The target is the PH domain of chimpanzee oligophrenin-1. Its binding site combines an exposed turn between two strands, a hydrophobic patch on the neighboring strands, and loops bearing several basic side chains. The binder is an antibody Fv, with residues numbered sequentially along each chain.

Target sequence: QPTIEGYLYTQEKWALGISWVKYYCQYEKETKTLTMTPMEQKPGAKQGPLDLTLKYCVRRKTESIDKRFCFDIETNERPGTITLQALSEANRRLWMEAMDGKEP

Starting design: VH: QVQLVQSGAEVKKPGSSVKVSCKASGYTLDDAAWEWVRQAPGQGLEWMGIIDPGRDKIDYNQRFKGRVTITADESTSTAYMELSSLRSEDTAVYYCARTEKILGLLEELWGQGTLVTVSS VL: DIVMTQTPLSLSVTPGQPASISCRSSQSLEYSDGYNMFHWYLQKPGQSPQLLIYEASNRASGVPDRFSGSGSGTDFTLKISRVEAEDVGVYYCMQYYKGPHTFGQGTKLEIK

Predicted structure:
């Protein structure tokens, strides 16, 4: 039913450094809705899926081997840029195509 | 409404210890870091340390030379700061702050502050 | 330790006029991907500090849009487009690039 779905990692810039967090993501092109479900849960709380409305998407130039296959999105519900990491170059291309992504 | 509630004011003698608690009320815990910051009368803000229980990370301001211990209990959403070998210079308001960040959105709350007075 | 230097240390502003506060760090606070590990705080009289601007340029929840932050690396600026009476207090910049996290000295804003 979604236009594309699968695992993506997000870069979380944090008070004690940077980490990569795994989400199961589903994108519906008709509604521009990205649903992100966190794969790891912390004790005492369970987060449900987060629904985000895509404003635009752009491929990220590779800066290091750890940051390959990244693309940036902006959404209505979150300030600034969310950096997503696909599983491969081909996987990034599929996500970018589905999200009408732009070259930098 | 979510808020951080700290334990009440304390009067301590030099050489003793104080333990201040900070509880997040009305909130379910998720990836959060807890920081402690103090403010001496009429002075600016001084960072004491941070704990990220979800990542088992902790860092202290070395200025306190091991006198500060920060802990957290995720099951009760409560953080603690203990300062030992108190001196008159430790008279200050002690604040906790709790920060969580999810997909770029950062939420940070501060407790009301706990006055600790160290006098002989 | 990373030293955070604010200027000015005190401002007296006529209501409705703009205000600008600068903060300079002793080393770059920018991470490898343009992420500035820098916040602005406001402490109103008799209150706890509150987060005002996070990561140099993002307004915290509930902060009016007359507040804006800019800058990167070592030079950061907080601007208030039109100062209002409730803006009175002490403004602090803070870095969390490296422990110990450190604050600027504070800038006291008063209404003239």
């Amino acid at each position: 039913q979604p236009t594309i779905e699968g695992y993506l990692y997000t870069q979380e810039k944090w008070a004690l450094g940077i980490s990569w967090v795994k989400y199961y993501c589903q994108y519906e092109k008709e509604t521009k809705t990205l649903t992100m479900t966190p794969m790891e849960q912390k004790p005492g709380a369970k987060q449900g899926p987060l629904d985000l409305t895509l404003k635009y998407c752009v491929r990220r130039k590779t800066e290091s081997i750890d940051k390959r296959f990244c693309f940036d999105i902006e959404t209505n519900e979150r300030p600034g840029t969310i950096t997503l990491q696909a599983l491969s170059e081909a996987n990034r291309r599929l996500w970018m195509e589905a999200m009408d992504g732009k070259e930098p | 409404q979510v808020q951080l509630v700290q334990s009440g004011a304390e009067v301590k003698k030099p050489g003793s210890s104080v333990k201040v608690s900070c509880k997040a009320s009305g909130y379910t815990l998720d990836d959060a870091a807890w920081e402690w910051v103090r403010q001496a009368p009429g002075q600016g803000l001084e960072w004491m340390g941070i704990i990220d229980p979800g990542r088992d990370k902790i860092d202290y301001n070395q200025r306190f030379k091991g006198r500060v211990t920060i802990t957290a209990d995720e099951s009760t959403s409560t953080a603690y700061m203990e300062l030992s070998s108190l001196r008159s210079e430790d008279t200050a308001v002690y604040y906790c702050a709790r920060t969580e960040k999810i997909l770029g959105l950062l939420e940070e709350l501060w407790g009301q502050g706990t006055l600790v007075t160290v006098s002989s | 330790d990373i030293v955070m230097t604010q200027t000015p240390l005190s401002l007296s502003v006529t209501p409705g006029q703009p205000a600008s506060i600068s903060c300079r760090s002793s080393q770059s606070l920018e991470y490898s991907d343009g992420y500035n590990m820098f916040h602005w705080y406001l402490q109103k009289p008799g209150q706890s500090p509150q987060l005002l601007i996070y990561e140099a340029s993002n307004r915290a929840s509930g902060v009016p849009d007359r507040f804006s932050g800019s800058g990167s690396g070592t030079d950061f600026t907080l601007k208030i487009s039109r100062v209002e009476a409730e803006d009175v207090g002490v403004y602090y910049c803070m870095q969390y690039y490296k422990g110990p996290h450190t604050f600027g000295q504070g800038t006291k804003l008063e209404i003239k």

Nothing here has been measured at the bench; all structures and effects on binding are computed.

At the start, heavy-chain Leu103 rests on the hydrophobic patch, other heavy-chain residues cover target Trp14 and Leu16 at the turn, and light-chain CDR-L1 faces target Lys13. Each variant is built on and compared with the best design so far, called the reference.

With the starting design as the baseline, light-chain S32E+Y35F raises predicted affinity. In CDR-L1, Ser32 only grazes target Lys67, whereas Glu32 forms salt bridges with Lys13 and Lys67. Phe35 lies against target Lys13 as the tyrosine does. Elsewhere, heavy-chain Ile102 gains contact with target Gln47, and light-chain Asn58 with target Pro79. An acid plausibly suits these lysines, but neither swap can be credited alone. Both enter the reference.

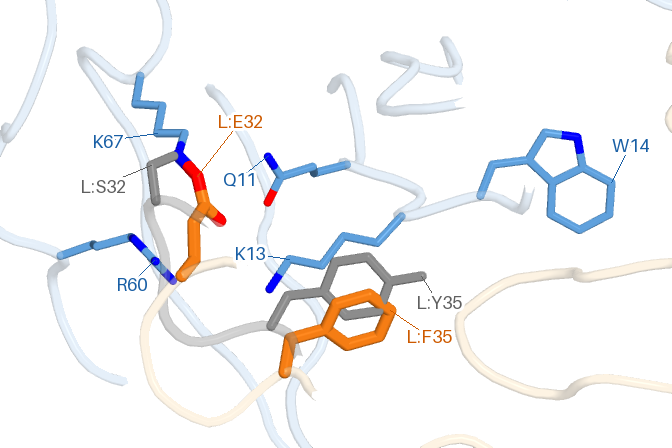
Light-chain S32E+Y35F near target Lys13, Arg60 and Lys67, with old side chains gray, new ones orange and target residues blue. Each close-up shows one of several predicted models, with close polar atoms joined by dashes; the text goes by what most predictions agree on, which may be fewer bonds.

Light-chain E32I is evaluated for its effect on binding, and the predicted call is neutral. Isoleucine gives up both salt bridges and only brushes target Lys13 and Ile18. Other contacts shift, including a new salt bridge from heavy-chain Lys101 to target Glu12, which may compensate. The acid at light-chain position 32 therefore looks dispensable, although the reference keeps it.

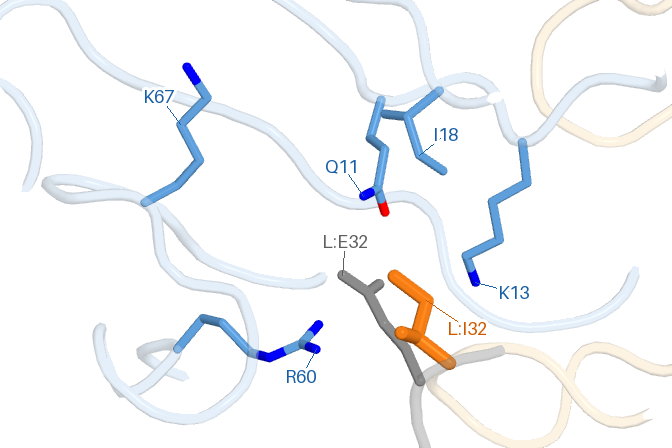
Light-chain E32I beside target Lys13, Ile18 and Lys67.

Light-chain Y31D helps modelled binding. This CDR-L1 position trades a tyrosine's contact with target Ile18 for a salt bridge to Lys13, and neighboring light-chain Asp33 now both leans on that lysine and pairs with its charge. Complementing the lysine appears more useful here than covering the isoleucine with a ring. Asp31 joins the reference.

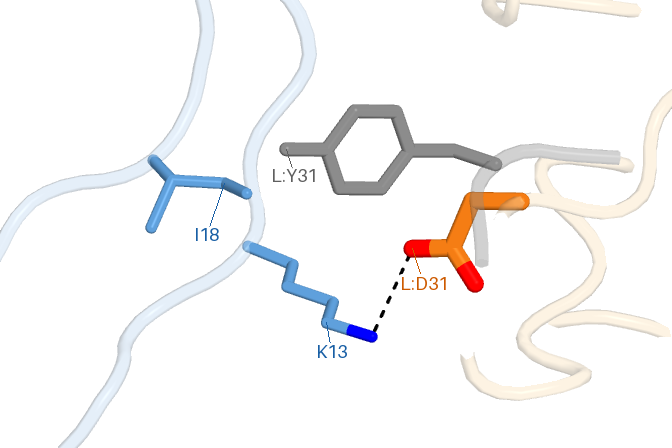
Light-chain Y31D with target Lys13 and Ile18.

Following heavy-chain L103F, the binder is expected to bind far less tightly. In the reference, this CDR-H3 leucine nestles among target Thr10, Tyr23, Met36, Leu50, Arg78 and Ile82, while its backbone hydrogen-bonds to Glu12 and Arg78. The variant cannot be placed reliably, so its contacts are unknown. Because phenylalanine is also hydrophobic, the likely problem is the size and shape of its rigid ring. Leu103 stays.

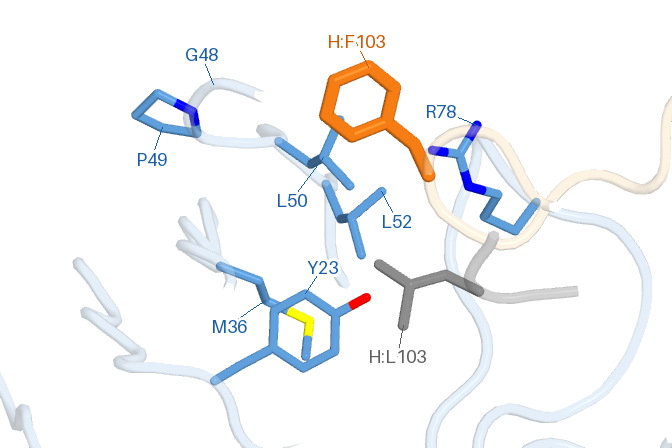
Heavy-chain L103F laid onto the earlier design's pose, among target Tyr23, Met36, Leu50 and Arg78.

Heavy-chain I50L+K101M leaves the Fv a much weaker predicted binder. In CDR-H2, Leu50 preserves the isoleucine's contact with target Leu16. In CDR-H3, Lys101 hydrogen-bonds to the backbone of target Lys13 and lies against Trp14, while Met101 does neither. Nearby, heavy-chain Leu103 loses its backbone bond to target Glu12 and its packing against Arg78. This suggests a disturbed CDR-H3, though a cost from I50L cannot be excluded. Neither swap is kept.

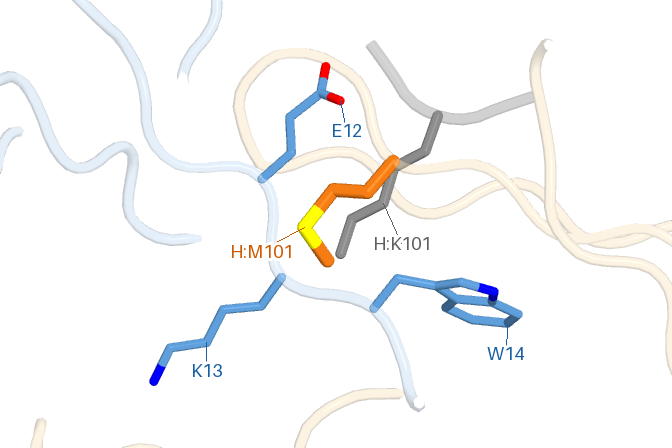
Heavy-chain K101M with target Glu12, Lys13 and Trp14.

Against the reference, heavy-chain G54L + light-chain D33L sharply lowers predicted affinity. Heavy-chain Gly54 in CDR-H2 hardly reaches target Lys42. Light-chain Asp33, by contrast, forms salt bridges with target Lys13, Arg60 and Lys67, despite lying near the like-charged Glu63. The variant has no dependable bound structure. Removing the acid from this basic cluster is the likelier cause, but the swaps are not tested separately, and both are dropped.

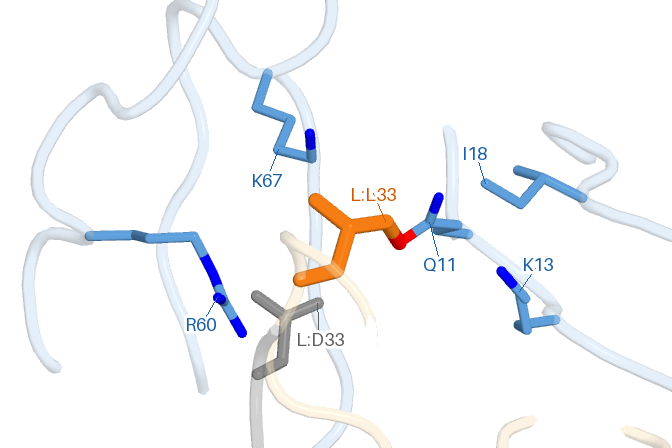
Light-chain D33L among target Lys13, Arg60 and Lys67.

For heavy-chain E100R, the computed call on binding is neutral. Glu100 in CDR-H3 only skims target Trp14, and arginine makes similarly faint contact with Trp14 and Gln47. Tolerance of a full charge reversal suggests that this side chain contributes little to the interface. The reference is unchanged.

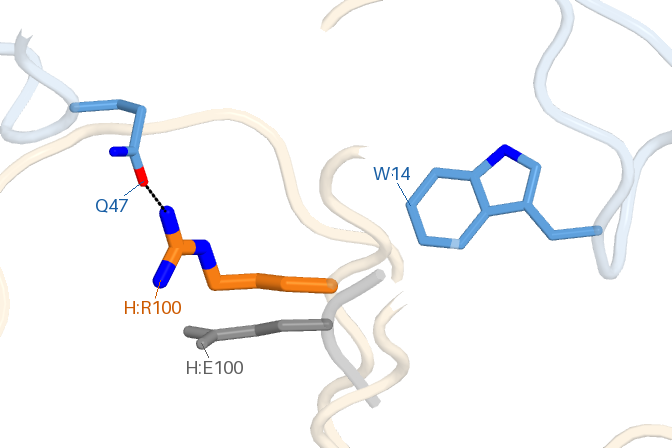
Heavy-chain E100R near target Trp14 and Gln47.

Binding is modelled for heavy-chain K101N, and the swap hurts it. Asparagine retains both the hydrogen bond to the target Lys13 backbone and the contact with Trp14. However, heavy-chain Leu103 again loses its backbone bond to target Glu12, and gains elsewhere, including a salt bridge from heavy-chain Arg55 to that glutamate, do not appear to compensate. Lysine may help hold CDR-H3 in place in a way that neither asparagine nor methionine does. It remains in the reference.

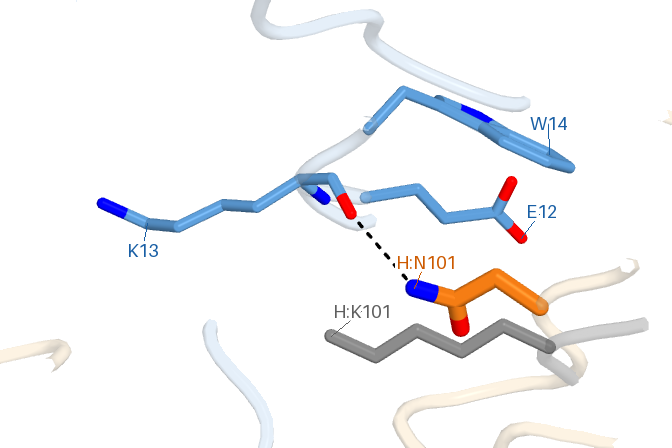
Heavy-chain K101N alongside target Glu12, Lys13 and Trp14.

Following light-chain D31S, the binder is predicted to hold the target far less tightly. The salt bridge to target Lys13 disappears, and serine finds no lasting contact in its place. Since aspartate outperforms both a large aromatic residue and a small polar one, its advantage probably comes from charge more than size. Asp31 is retained.

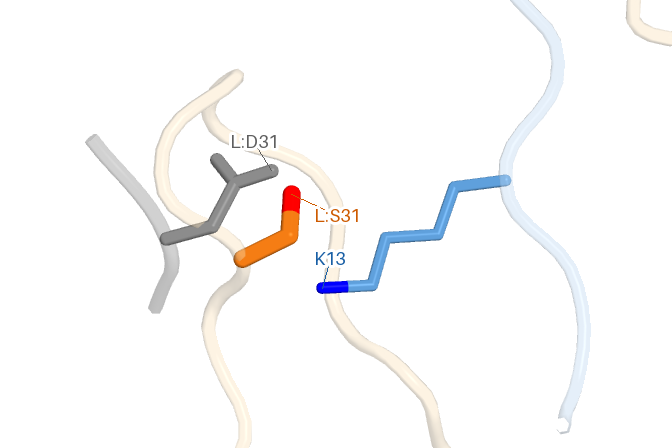
Light-chain D31S beside target Lys13.

Heavy-chain L103E+G104Y makes for a much weaker binder in the prediction, with no trustworthy placement on the target. Glutamate would put a charge on the hydrophobic patch that Leu103 occupies. Tyrosine adds bulk where Gly104 lightly touches target Glu12 and Pro79, and it may also restrict the loop's backbone. Either swap could be responsible, and neither is carried forward.

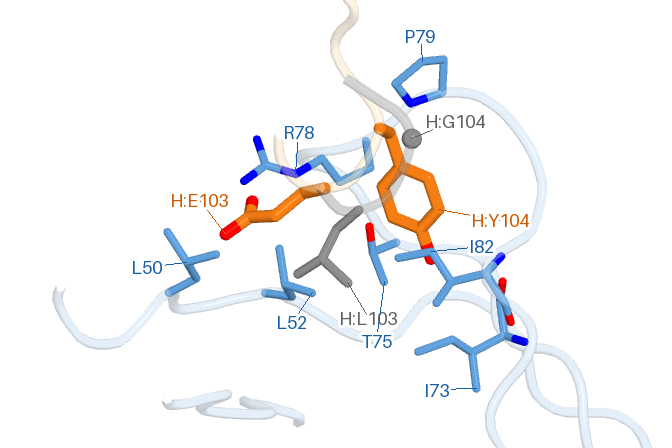
Heavy-chain L103E+G104Y laid onto the earlier design's pose, near target Leu50, Arg78, Pro79 and Ile82.

Relative to the reference, heavy-chain G54Y keeps predicted affinity at about baseline. Where glycine makes almost no contact, tyrosine rests on target Lys42 and hydrogen-bonds to the backbone of Glu40. Heavy-chain Leu29 also reaches target Gln47. The contacts do not explain why no benefit follows. Gly54 stays, but the room for a large residue here adds to the suspicion that light-chain D33L causes the loss seen with heavy-chain G54L.

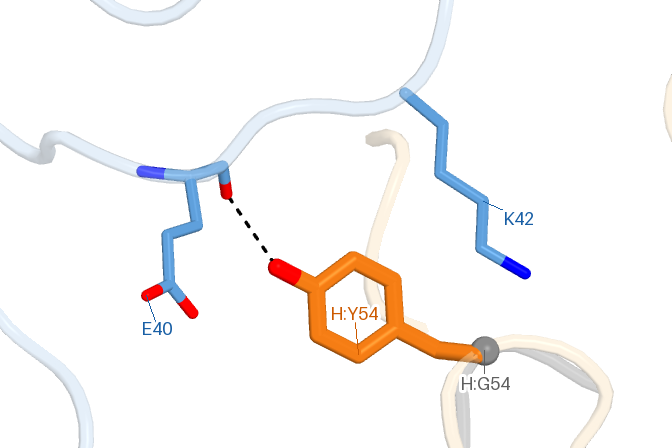
Heavy-chain G54Y with target Glu40 and Lys42.

Heavy-chain A33E is assessed for binding, and the predicted call is favorable. Alanine at this CDR-H1 position contacts only target Trp14. Glutamate keeps that contact, extends it to Ala15, and hydrogen-bonds to the backbone of Ala15 and Leu16. Its carboxylate probably suits the exposed amide groups of the turn. In CDR-H3, Lys101 gains packing against target Glu12, and Gly104 a backbone hydrogen bond to it. This variant becomes the reference.

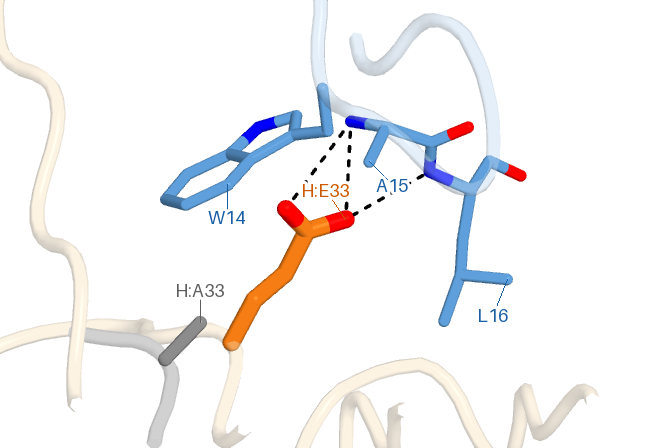
Heavy-chain A33E beside target Trp14, Ala15 and Leu16.

Light-chain H101Y neither helps nor hurts computed binding appreciably. The CDR-L3 histidine scarcely meets target Ala15, whereas tyrosine sits against it and hydrogen-bonds to its backbone. The added contacts bring no evident gain, perhaps because the new bond merely replaces one to water. The reference keeps His101.

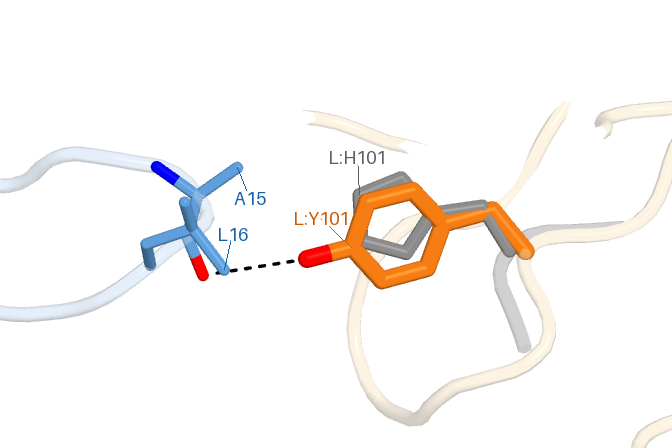
Light-chain H101Y near target Ala15 and Leu16.

After heavy-chain E33S+L105K, the binder is expected to bind less tightly. Ser33 loses the glutamate's packing and hydrogen bonds at the turn, while Lys105 in CDR-H3 still lies against target Arg78, as leucine does. Heavy-chain Lys57 also loses its bond to the target Leu16 backbone, and heavy-chain Lys101 its contact with target Trp14. Serine seems too short to reach the turn, but a lysine beside an arginine may carry its own cost. Both swaps are set aside.

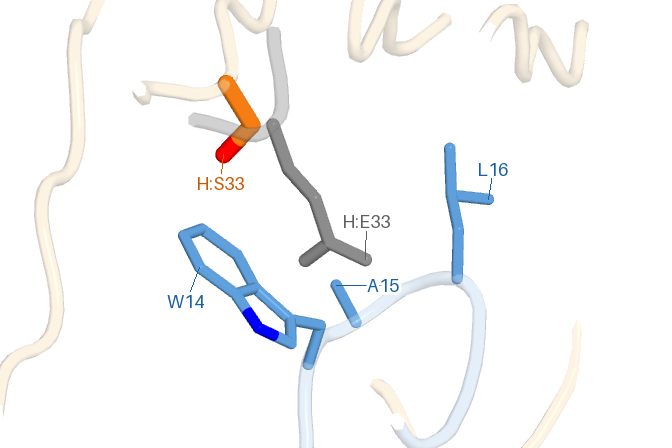
Heavy-chain E33S with target Trp14, Ala15 and Leu16.

Heavy-chain D30M leaves the Fv about an equally good predicted binder. Asp30 in CDR-H1 makes only glancing contact with target Gln41, Lys42 and Ala45, and methionine is just as loosely engaged with Lys42 and Gln47. Heavy-chain Leu103 loses contact with target Leu50 at no clear cost. Position 30 appears peripheral, and the swap is not adopted.

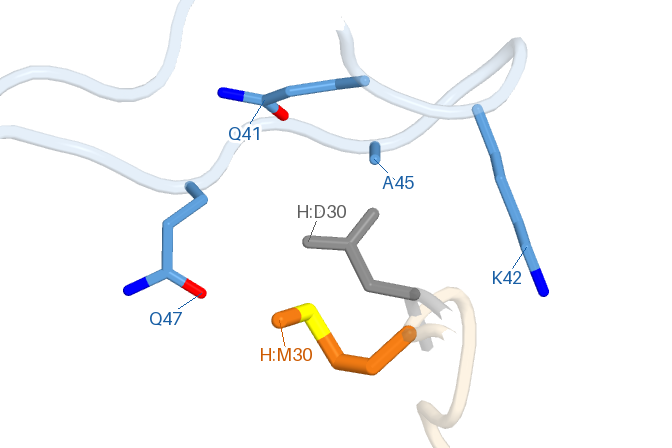
Heavy-chain D30M near target Gln41, Lys42, Ala45 and Gln47.

The best design overall combines light-chain Y31D+S32E+Y35F with heavy-chain A33E. Its predicted binding is far better than that of the starting design, and its interface is modelled with confidence.

Final design: VH: QVQLVQSGAEVKKPGSSVKVSCKASGYTLDDAEWEWVRQAPGQGLEWMGIIDPGRDKIDYNQRFKGRVTITADESTSTAYMELSSLRSEDTAVYYCARTEKILGLLEELWGQGTLVTVSS VL: DIVMTQTPLSLSVTPGQPASISCRSSQSLEDEDGFNMFHWYLQKPGQSPQLLIYEASNRASGVPDRFSGSGSGTDFTLKISRVEAEDVGVYYCMQYYKGPHTFGQGTKLEIK

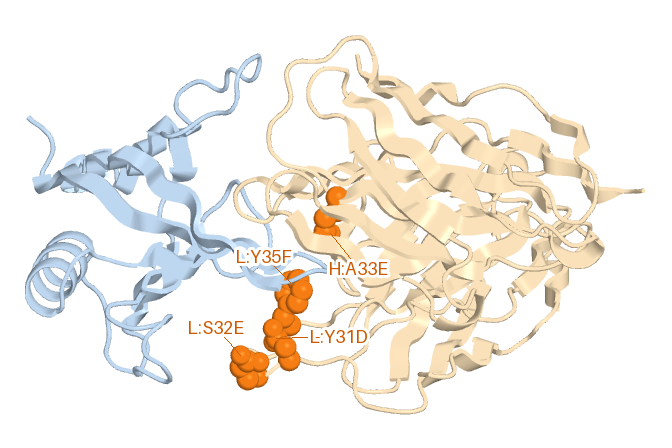
The whole final complex, with the target pale blue, the binder pale orange and side chains that differ from the start shown as orange spheres.

The predictions favor a binder that matches each part of this site with different chemistry. On the hydrophobic patch around target Tyr23, Met36 and Ile82, they favor leucine at heavy-chain 103, with the CDR-H3 backbone bonded to target Glu12 and Arg78. Along target Lys13 to Leu16, they favor long polar side chains that reach the backbone, namely lysine at heavy-chain 101 and glutamate at heavy-chain 33. Opposite target Lys13, Arg60 and Lys67, they favor an acidic CDR-L1, most clearly aspartate at light-chain 31 and probably also at 33.

The changes to avoid are a bulky ring at heavy-chain 103, replacement of heavy-chain Lys101, and loss of the acid at light-chain 31. Paired swaps also caution against a charge at heavy-chain 103 with bulk at 104, a hydrophobic residue at light-chain 33, and a short side chain at heavy-chain 33. Heavy-chain 30, 54 and 100 and light-chain 32 and 101 each tolerate a quite different side chain, but extra contacts at such positions need not improve predicted binding.